Design review of a minibinder against a lasso peptide biosynthesis B2 protein

The starting design is a 68-residue, four-helix minibinder set against the lasso peptide biosynthesis B2 protein from Pseudomonadota. All structures and binding changes here are computed predictions, not experimental observations.

Target sequence: MLLIRKLRFRIALWCWARVLPALAWRRDLTSLMALTKPAPRVPYRGLAAEYIVRRVKKTTRRPWLMRDRPCLRDGILAMRFLRLAGYEPTLHFGLDKNSVGADTLSAHCWVALNNKIMLNPPTPSMIEILIYARDQLLPPAREASPAAQG

Starting design: MTIKEFLKKIDSDGEKFYEALIKLVKAVKNGEKDDDEAYEQFQEILKEFDISPEELADFILFLFYAGQ

Backbone model:
Amino acid sequence: MLLIRKLRFRIALWCWARVLPALAWRRDLTSLMALTKPAPRVPYRGLAAEYIVRRVKKTTRRPWLMRDRPCLRDGILAMRFLRLAGYEPTLHFGLDKNSVGADTLSAHCWVALNNKIMLNPPTPSMIEILIYARDQLLPPAREASPAAQG
Amino acid sequence: MTIKEFLKKIDSDGEKFYEALIKLVKAVKNGEKDDDEAYEQFQEILKEFDISPEELADFILFLFYAGQ
């Protein structure tokens, strides 16, 4: 059962990693976040969250395929497959204050689960501006920043 | 809604919103505002420009795909 479940997961992840850039081409973020909605079933229950995130990174690490927005692609994939395994991850969006120039500003996203950053850890320069959790877009929590704790 | 549709829909307001956002981010970068002040001013900017959470999400996507 678990071996078959791992195989199905890896095939699905491989397929979604190839299809997601095309699906993202002409879609808004709300439509992209709908791709992370869990099915009524959790087909990958039993897979460790760390395993899922590790496979997402391995599947998407080819730089020439990810020349445009690697952290968003990784974030969407991780959100989808963590939720299909029964976890309740959160997707966080921030602006990099060190990237600001005359007409430039960079966004970054990262994935957390149970207050642990699982994917794309932010630098202290990030200003969090939006959270996607439980199919809702929410303002950031007003906790002390990681930089303030460090 | 696509990034192209987003840009066309908010062309004049989008530019003003972006300018206000850049000014806030620069203030935080320069140490002129702490995290609480930045959070409050950001919420005021969203309210001033009537930016819904969905519109903010689409702006973030714009930064990912078409950003400067």

The binder's helix 4 lays I60 and F64 against a largely hydrophobic patch around target F93. Helix 2 meets the stretch from target L95 to L105, and helix 3 reaches the loop carrying target R142. Each variant makes replacements in the template, meaning the best binder so far.

The first variant combines K29M, Y39W, L56I and L61Y. The original residues touch, respectively, target K97; P140 and R142; L130; and D28, L29 and L32. Our model estimates that the set greatly diminishes binding. No reliable pose emerges, so contacts cannot identify the cause.

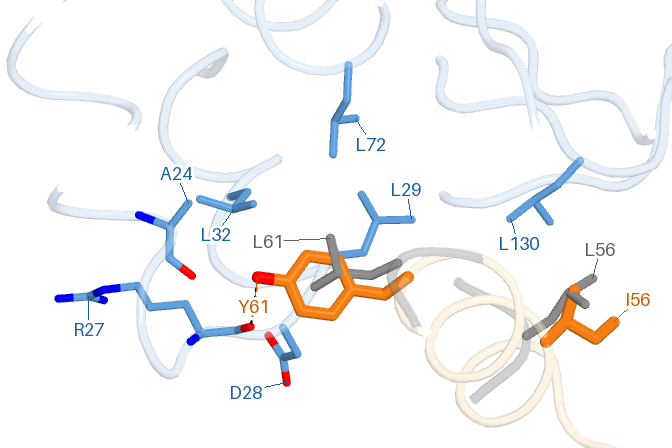
L61Y and L56I near target D28, L29 and L130, with old side chains gray, new ones orange and target residues blue. Only one of the repeated predictions is pictured each time, with dashes for its possible hydrogen bonds; the discussion ignores those that don't recur across predictions.

E40L, L63N and F64M replace a salt bridge to target R142, a leucine against target L105 and A107, and a ring among target C71, L72 and F93. With these built in, the target is expected to find the binder a much looser partner. Its placement is uncertain, though losing both a charge pair and hydrophobic packing could be costly.

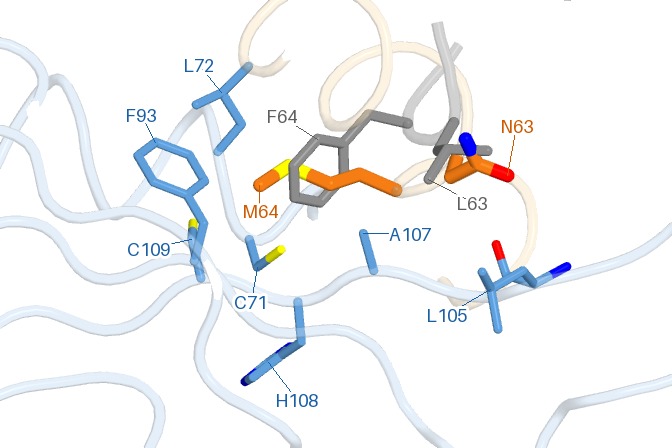
F64M and L63N beside target L72, F93, L105 and A107.

D36N changes a residue with no steady contact, while F64I replaces that same ring. This variant's predicted grip is tighter than before, and it becomes the template. Binder N36 grazes target R142, I64 keeps only target F93 and A107, and I3 gains target T104 and L105. Reduced packing at position 64 does not readily explain the gain.

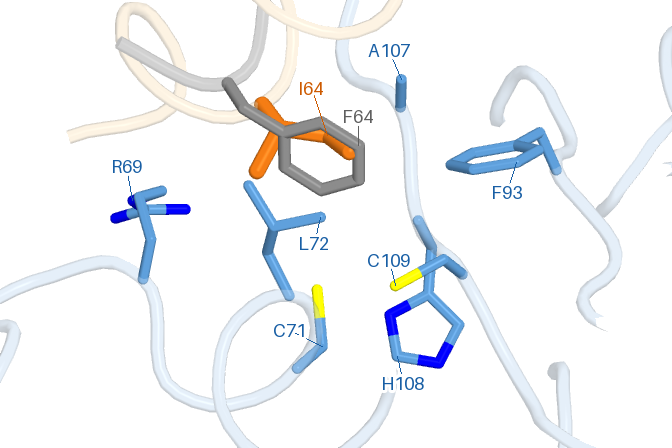
F64I among target C71, L72, F93 and A107.

T2S and K4D alter residues that skim target D103, and V25I alters one resting on target K97 and V100. According to the prediction, the binder is about as good at holding the target, so the template stays. Binder I25 adds target L95 and L105 while I3 loses L105, possibly an even trade.

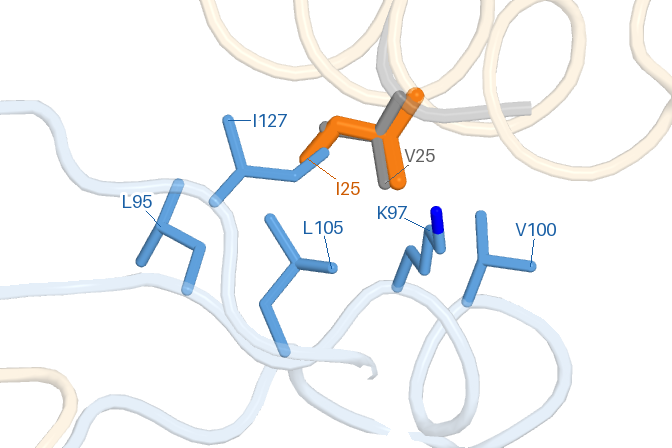
V25I beside target L95, K97, V100 and L105.

Next come K29F, F59M, L63F and G67S. Binder K29 meets target K97, L63 meets target L105 and A107, and F59 and G67 brush target L105 and S106, respectively. Our model estimates sharply diminished binding. It finds no dependable pose, so crowding from larger residues at 63 and 67 is only a guess.

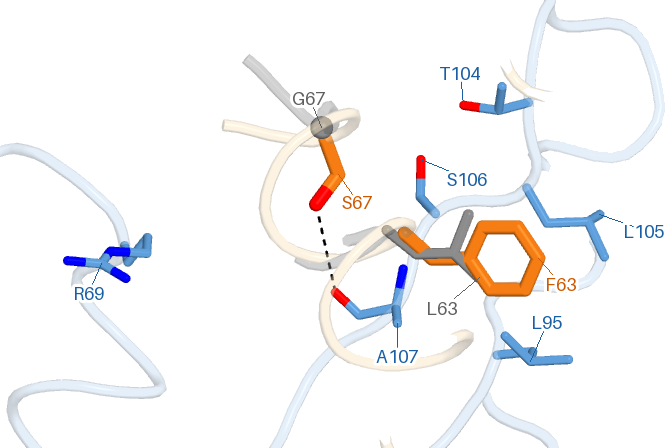
L63F and G67S near target L105, S106 and A107.

E40D shortens the acid paired with target R142, and A57G removes a methyl group lying against target L29 and L137. The target is predicted to find this binder a tighter partner, and both replacements carry forward. Binder D40 keeps the salt bridge, G57 makes only faint contact, and Y39 gains a hydrogen bond to the target P140 backbone. The smaller residues may let helix 3 settle differently.

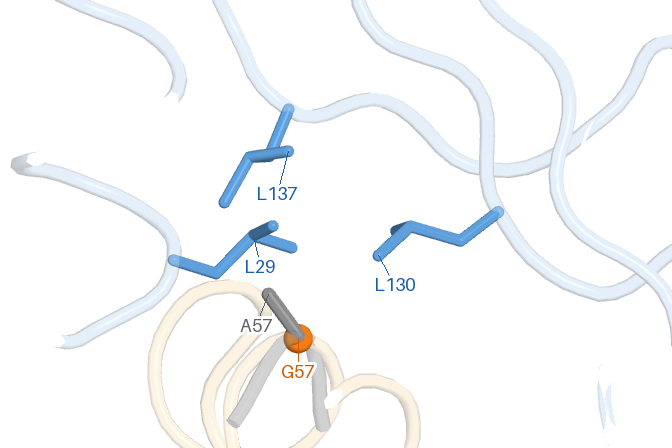
A57G beside target L29, L130 and L137.

P53I changes a proline against target L137, and Y65R a tyrosine that packs against and hydrogen-bonds to target R69. The modelled grip is about as tight as before, and neither is kept. Binder I53 adds target L130, L138 and P139, and R65 bonds to the backbone of target A24 and R27. Losing the tyrosine's contacts and binder L56's packing may offset these gains.

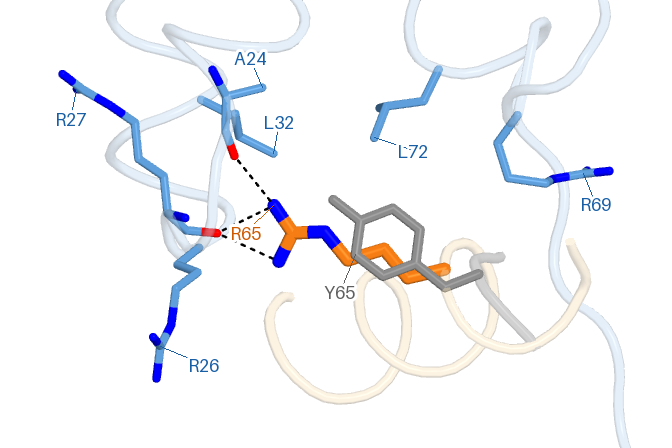
Y65R near target A24, R27 and R69.

L21R, I22L, V25I and L56M alter three helix 2 residues that together cover target L95, K97, V100 and L105, plus a leucine on target L130. The prediction makes the binder far worse at holding the target, with no trustworthy pose. A charge at position 21 may suit those target leucines poorly.

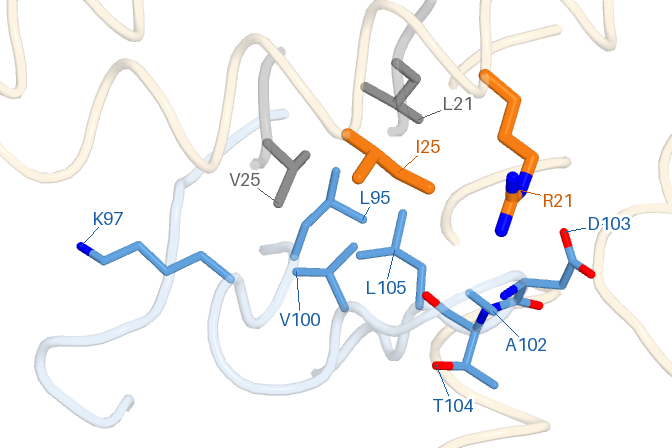
V25I and L21R, with the variant laid onto the earlier design's pose, near target L95, V100 and L105.

I64Y and Y65E replace the isoleucine on target F93 and A107 and the tyrosine on target R69. Our model estimates a large loss of binding. Yet binder Y64 hydrogen-bonds to the target C109 backbone, and E65 forms a salt bridge with target R69. These bonds may not repay the cost of stripping water from polar groups.

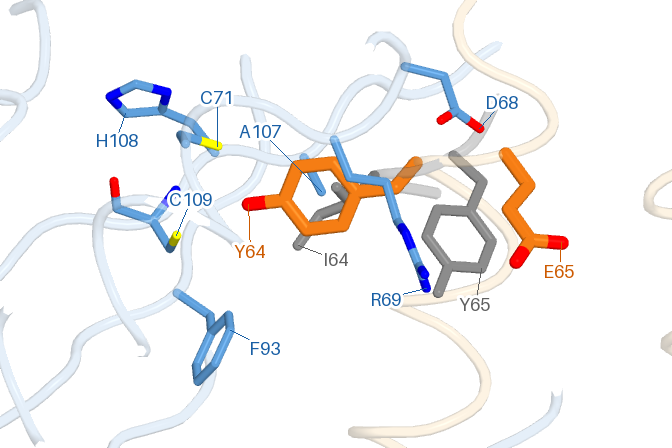
I64Y and Y65E beside target R69, F93 and C109.

K26M, G57W, I60V and I64Q come together. Binder K26 touches target V100, G57 skims target L29 and L130, and both isoleucines rest on target F93. The computed result is a much looser partner for the target. Binder M26 keeps its contact and W57 packs widely, but V60 loses target L130, Q64 leaves target F93, and D58 loses its bond to the target L29 backbone. Bulk at 57 may displace helix 4.

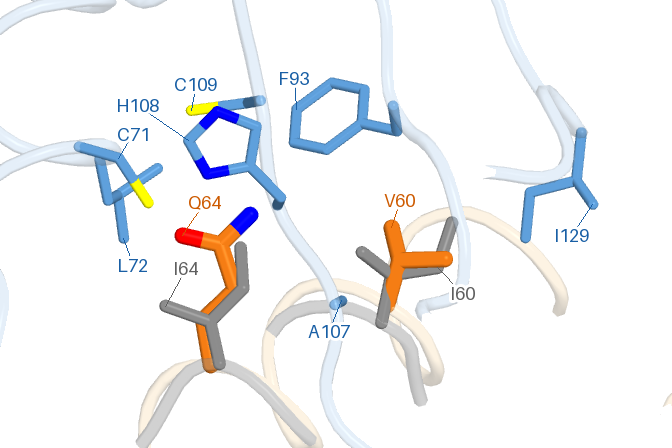
I64Q and I60V among target L72, F93, A107 and I129.

D34R, F42R, P53M and L63W change a loop residue without steady contact and residues touching, respectively, target I129; L137; and L105 and A107. The predicted grip is far looser, and no pose is convincing. Charge against target I129 or bulk at binder position 63 could be responsible.

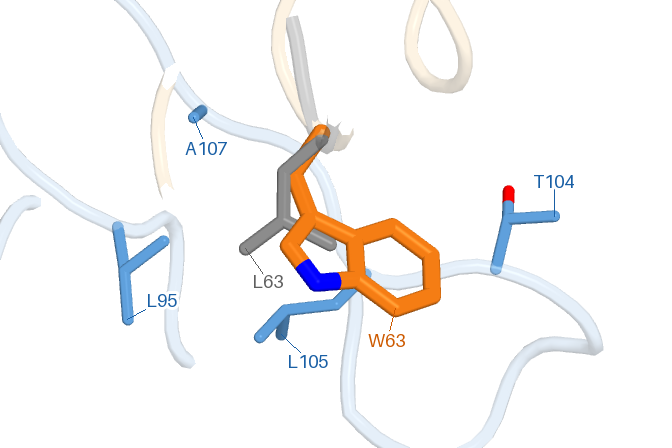
L63W near target L95, L105 and A107.

The next variant carries I22L, K29R, I60W and Y65R. The outgoing residues touch, in order, target V100 and L105; K97 and N98; F93, I129 and L130; and R69. According to the prediction, the binder holds the target better, and it becomes the template. Binder W60 spreads across target L72, F93, A107, H108, C109 and I129, and hydrogen-bonds to the backbone of target G94 and H108. Binder R65 again bonds to target A24 and R27, while L22 and R29 keep only target V100 and K97, respectively. Tryptophan, a broad ring with a hydrogen-bond donor, is the likeliest contributor, though it is not tested alone.

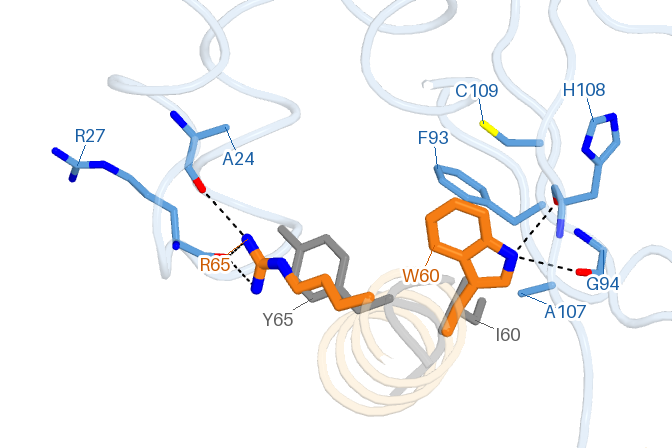
I60W and Y65R with target A24, R27, F93, G94 and H108.

D58L removes an acid that sits near the like-charged target D28 and bonds to the target L29 backbone, while W60V shrinks the tryptophan on the target F93 patch. Our model estimates greatly diminished binding. Binder L58 rests on target D28 without the hydrogen bond, and V60 reaches only target F93 and I129. Any relief of repulsion appears outweighed by lost packing and backbone bonds.

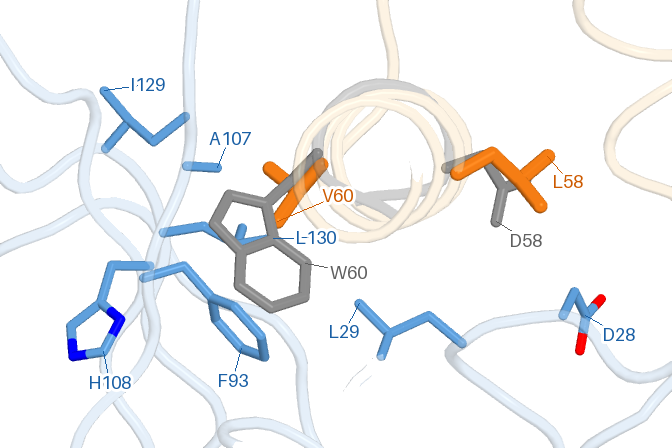
W60V and D58L near target D28, L29, F93 and I129.

L22V and R29K alter residues on target V100 and K97, and D35R alters one with no steady contact. The target is expected to find this a tighter partner, and all three enter the template. Binder V22 keeps target V100, the restored K29 regains target N98, and R35 grazes target E143. Binder N36 and Y39 add packing on target R142 and A141, so the charge reversal may help helix 3 sit against that loop.

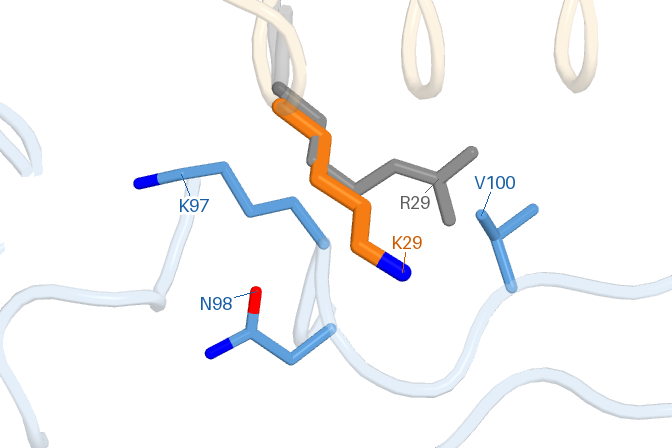
R29K beside target K97, N98 and V100.

L21R and V25I return as a pair, replacing a leucine that now only brushes target L95 and L105 and a valine on target K97, V100 and I127. The modelled grip is far looser. Binder R21 bonds to the target D103 backbone while I3 loses its own bond there, and I25 touches target V100 and L105. Since V25I appeared in a neutral variant, the arginine is the stronger suspect.

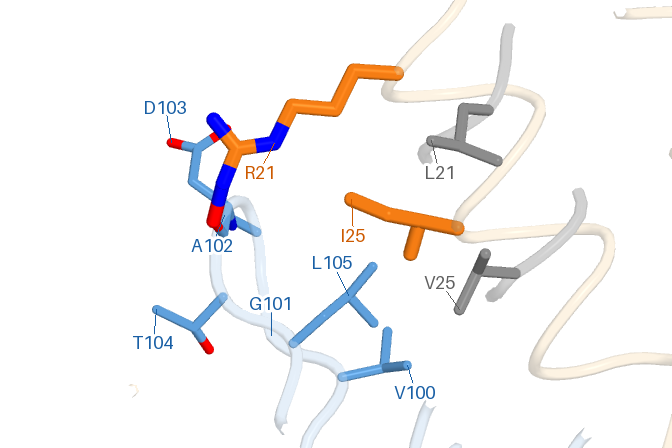
V25I and L21R, with the old binder laid onto the new pose, near target V100, D103 and L105.

Y39H changes the ring lying along target P140, A141 and R142, and W60I changes the one on the target F93 patch. The prediction leaves the binder worse at holding the target. Binder H39 keeps its backbone bond but loses target A141, and I60 touches only target F93, I129 and L130. This again suggests that a smaller aliphatic residue cannot match tryptophan's reach.

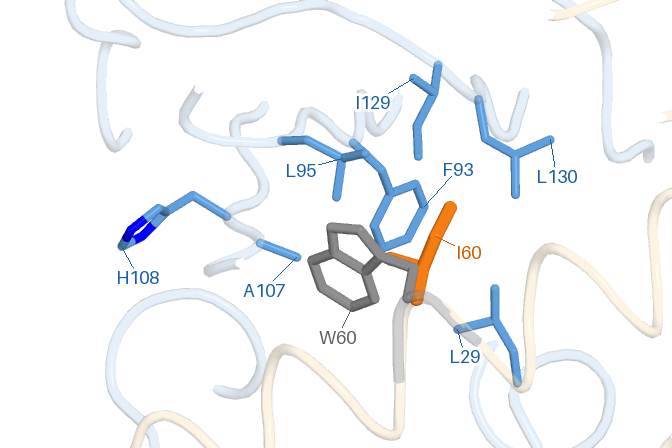
W60I among target F93, H108, I129 and L130.

I3L, Y18I, L21S and R65M follow. Binder I3 bonds to target D103, Y18 to the backbone of target G101 and T104, and R65 to that of target A24 and R27, while L21 skims target L95 and L105. Our model estimates a steep fall in binding. The first three positions lose steady contact, and M65 merely brushes target R69. Isoleucine and methionine cannot donate the old side-chain hydrogen bonds, which probably contributes.

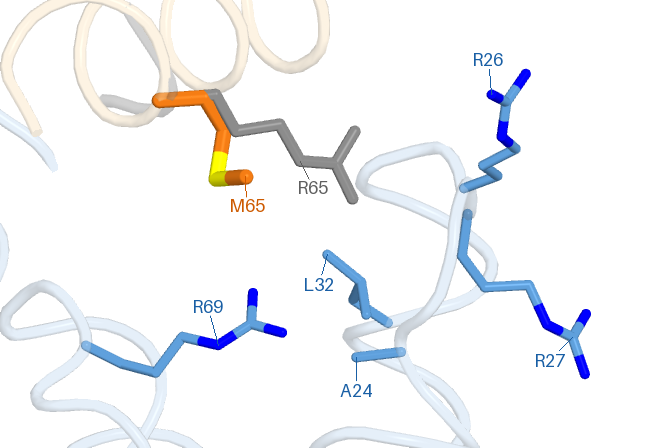
R65M near target A24, R27 and R69.

V28L, K29L, D40G and R65L replace two residues on target K97, the salt bridge to target R142, and the bonds to target A24 and R27. The target is predicted to find this a far looser partner. No pose is credible, though the loss of several polar contacts is a plausible cause.

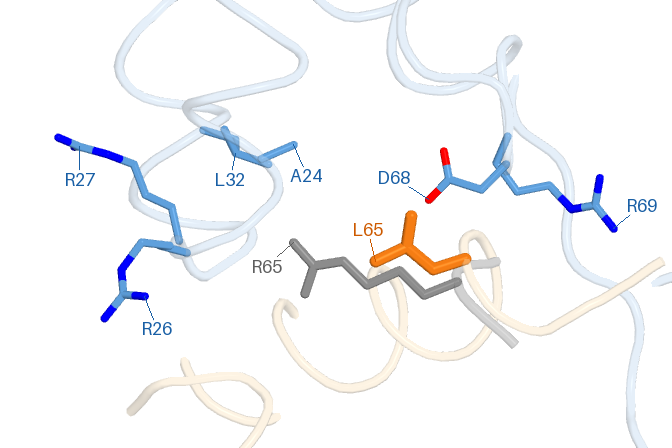
R65L near target A24, R27, L32 and R69.

Y18H changes the tyrosine bonded to target G101 and T104, and Q68Y the terminal residue on target P70. The computed grip is much looser than before. Binder H18 only grazes target A102, while Y68 moves to target T104 and bonds through its backbone to target S106. Histidine may be too short to stand in for the tyrosine hydroxyl.

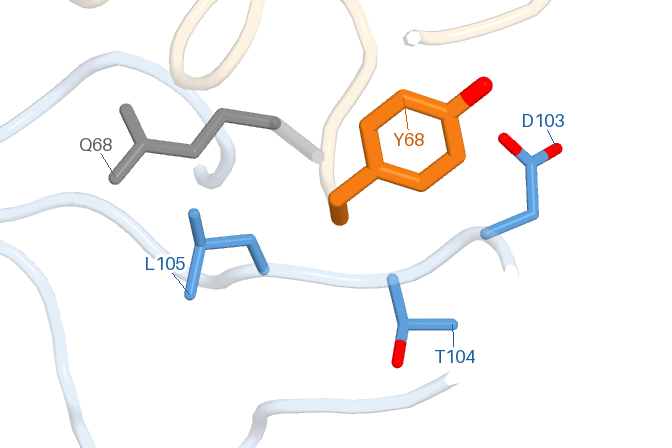
Q68Y, with the old binder laid onto the new pose, near target D103, T104 and L105.

The best design overall is the template established by L22V, R29K and D35R. It is predicted to bind far better than the start, with a confidently modelled interface. Its net replacements are I22V, D35R, D36N, E40D, A57G, I60W, F64I and Y65R.

Final design: MTIKEFLKKIDSDGEKFYEALVKLVKAVKNGEKDRNEAYDQFQEILKEFDISPEELGDFWLFLIRAGQ

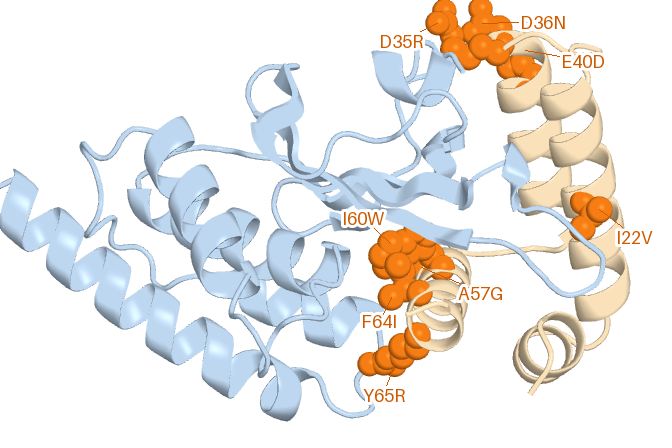
The final complex, with the target pale blue, the binder pale orange and side chains that differ from the start as orange spheres.

The predictions favor a hydrophobic center on binder helix 4: tryptophan at 60 to cover target F93 and reach the nearby backbone, isoleucine at 64, leucines at 61 and 63, and a small residue at 57. On helix 2, they favor compact nonpolar residues at 22 and 25 against target V100. Around these, they favor hydrogen bonds to the target's backbone from binder Y18, Y39, D58 and R65, and an acid at 40 for target R142.

They disfavor variants with arginine at binder position 21, smaller aliphatic residues in place of W60, asparagine or aromatic rings at 63, and tyrosine or glutamine at 64. Every variant changes several residues, so each single-position preference is an inference, and added contacts alone do not ensure better predicted binding.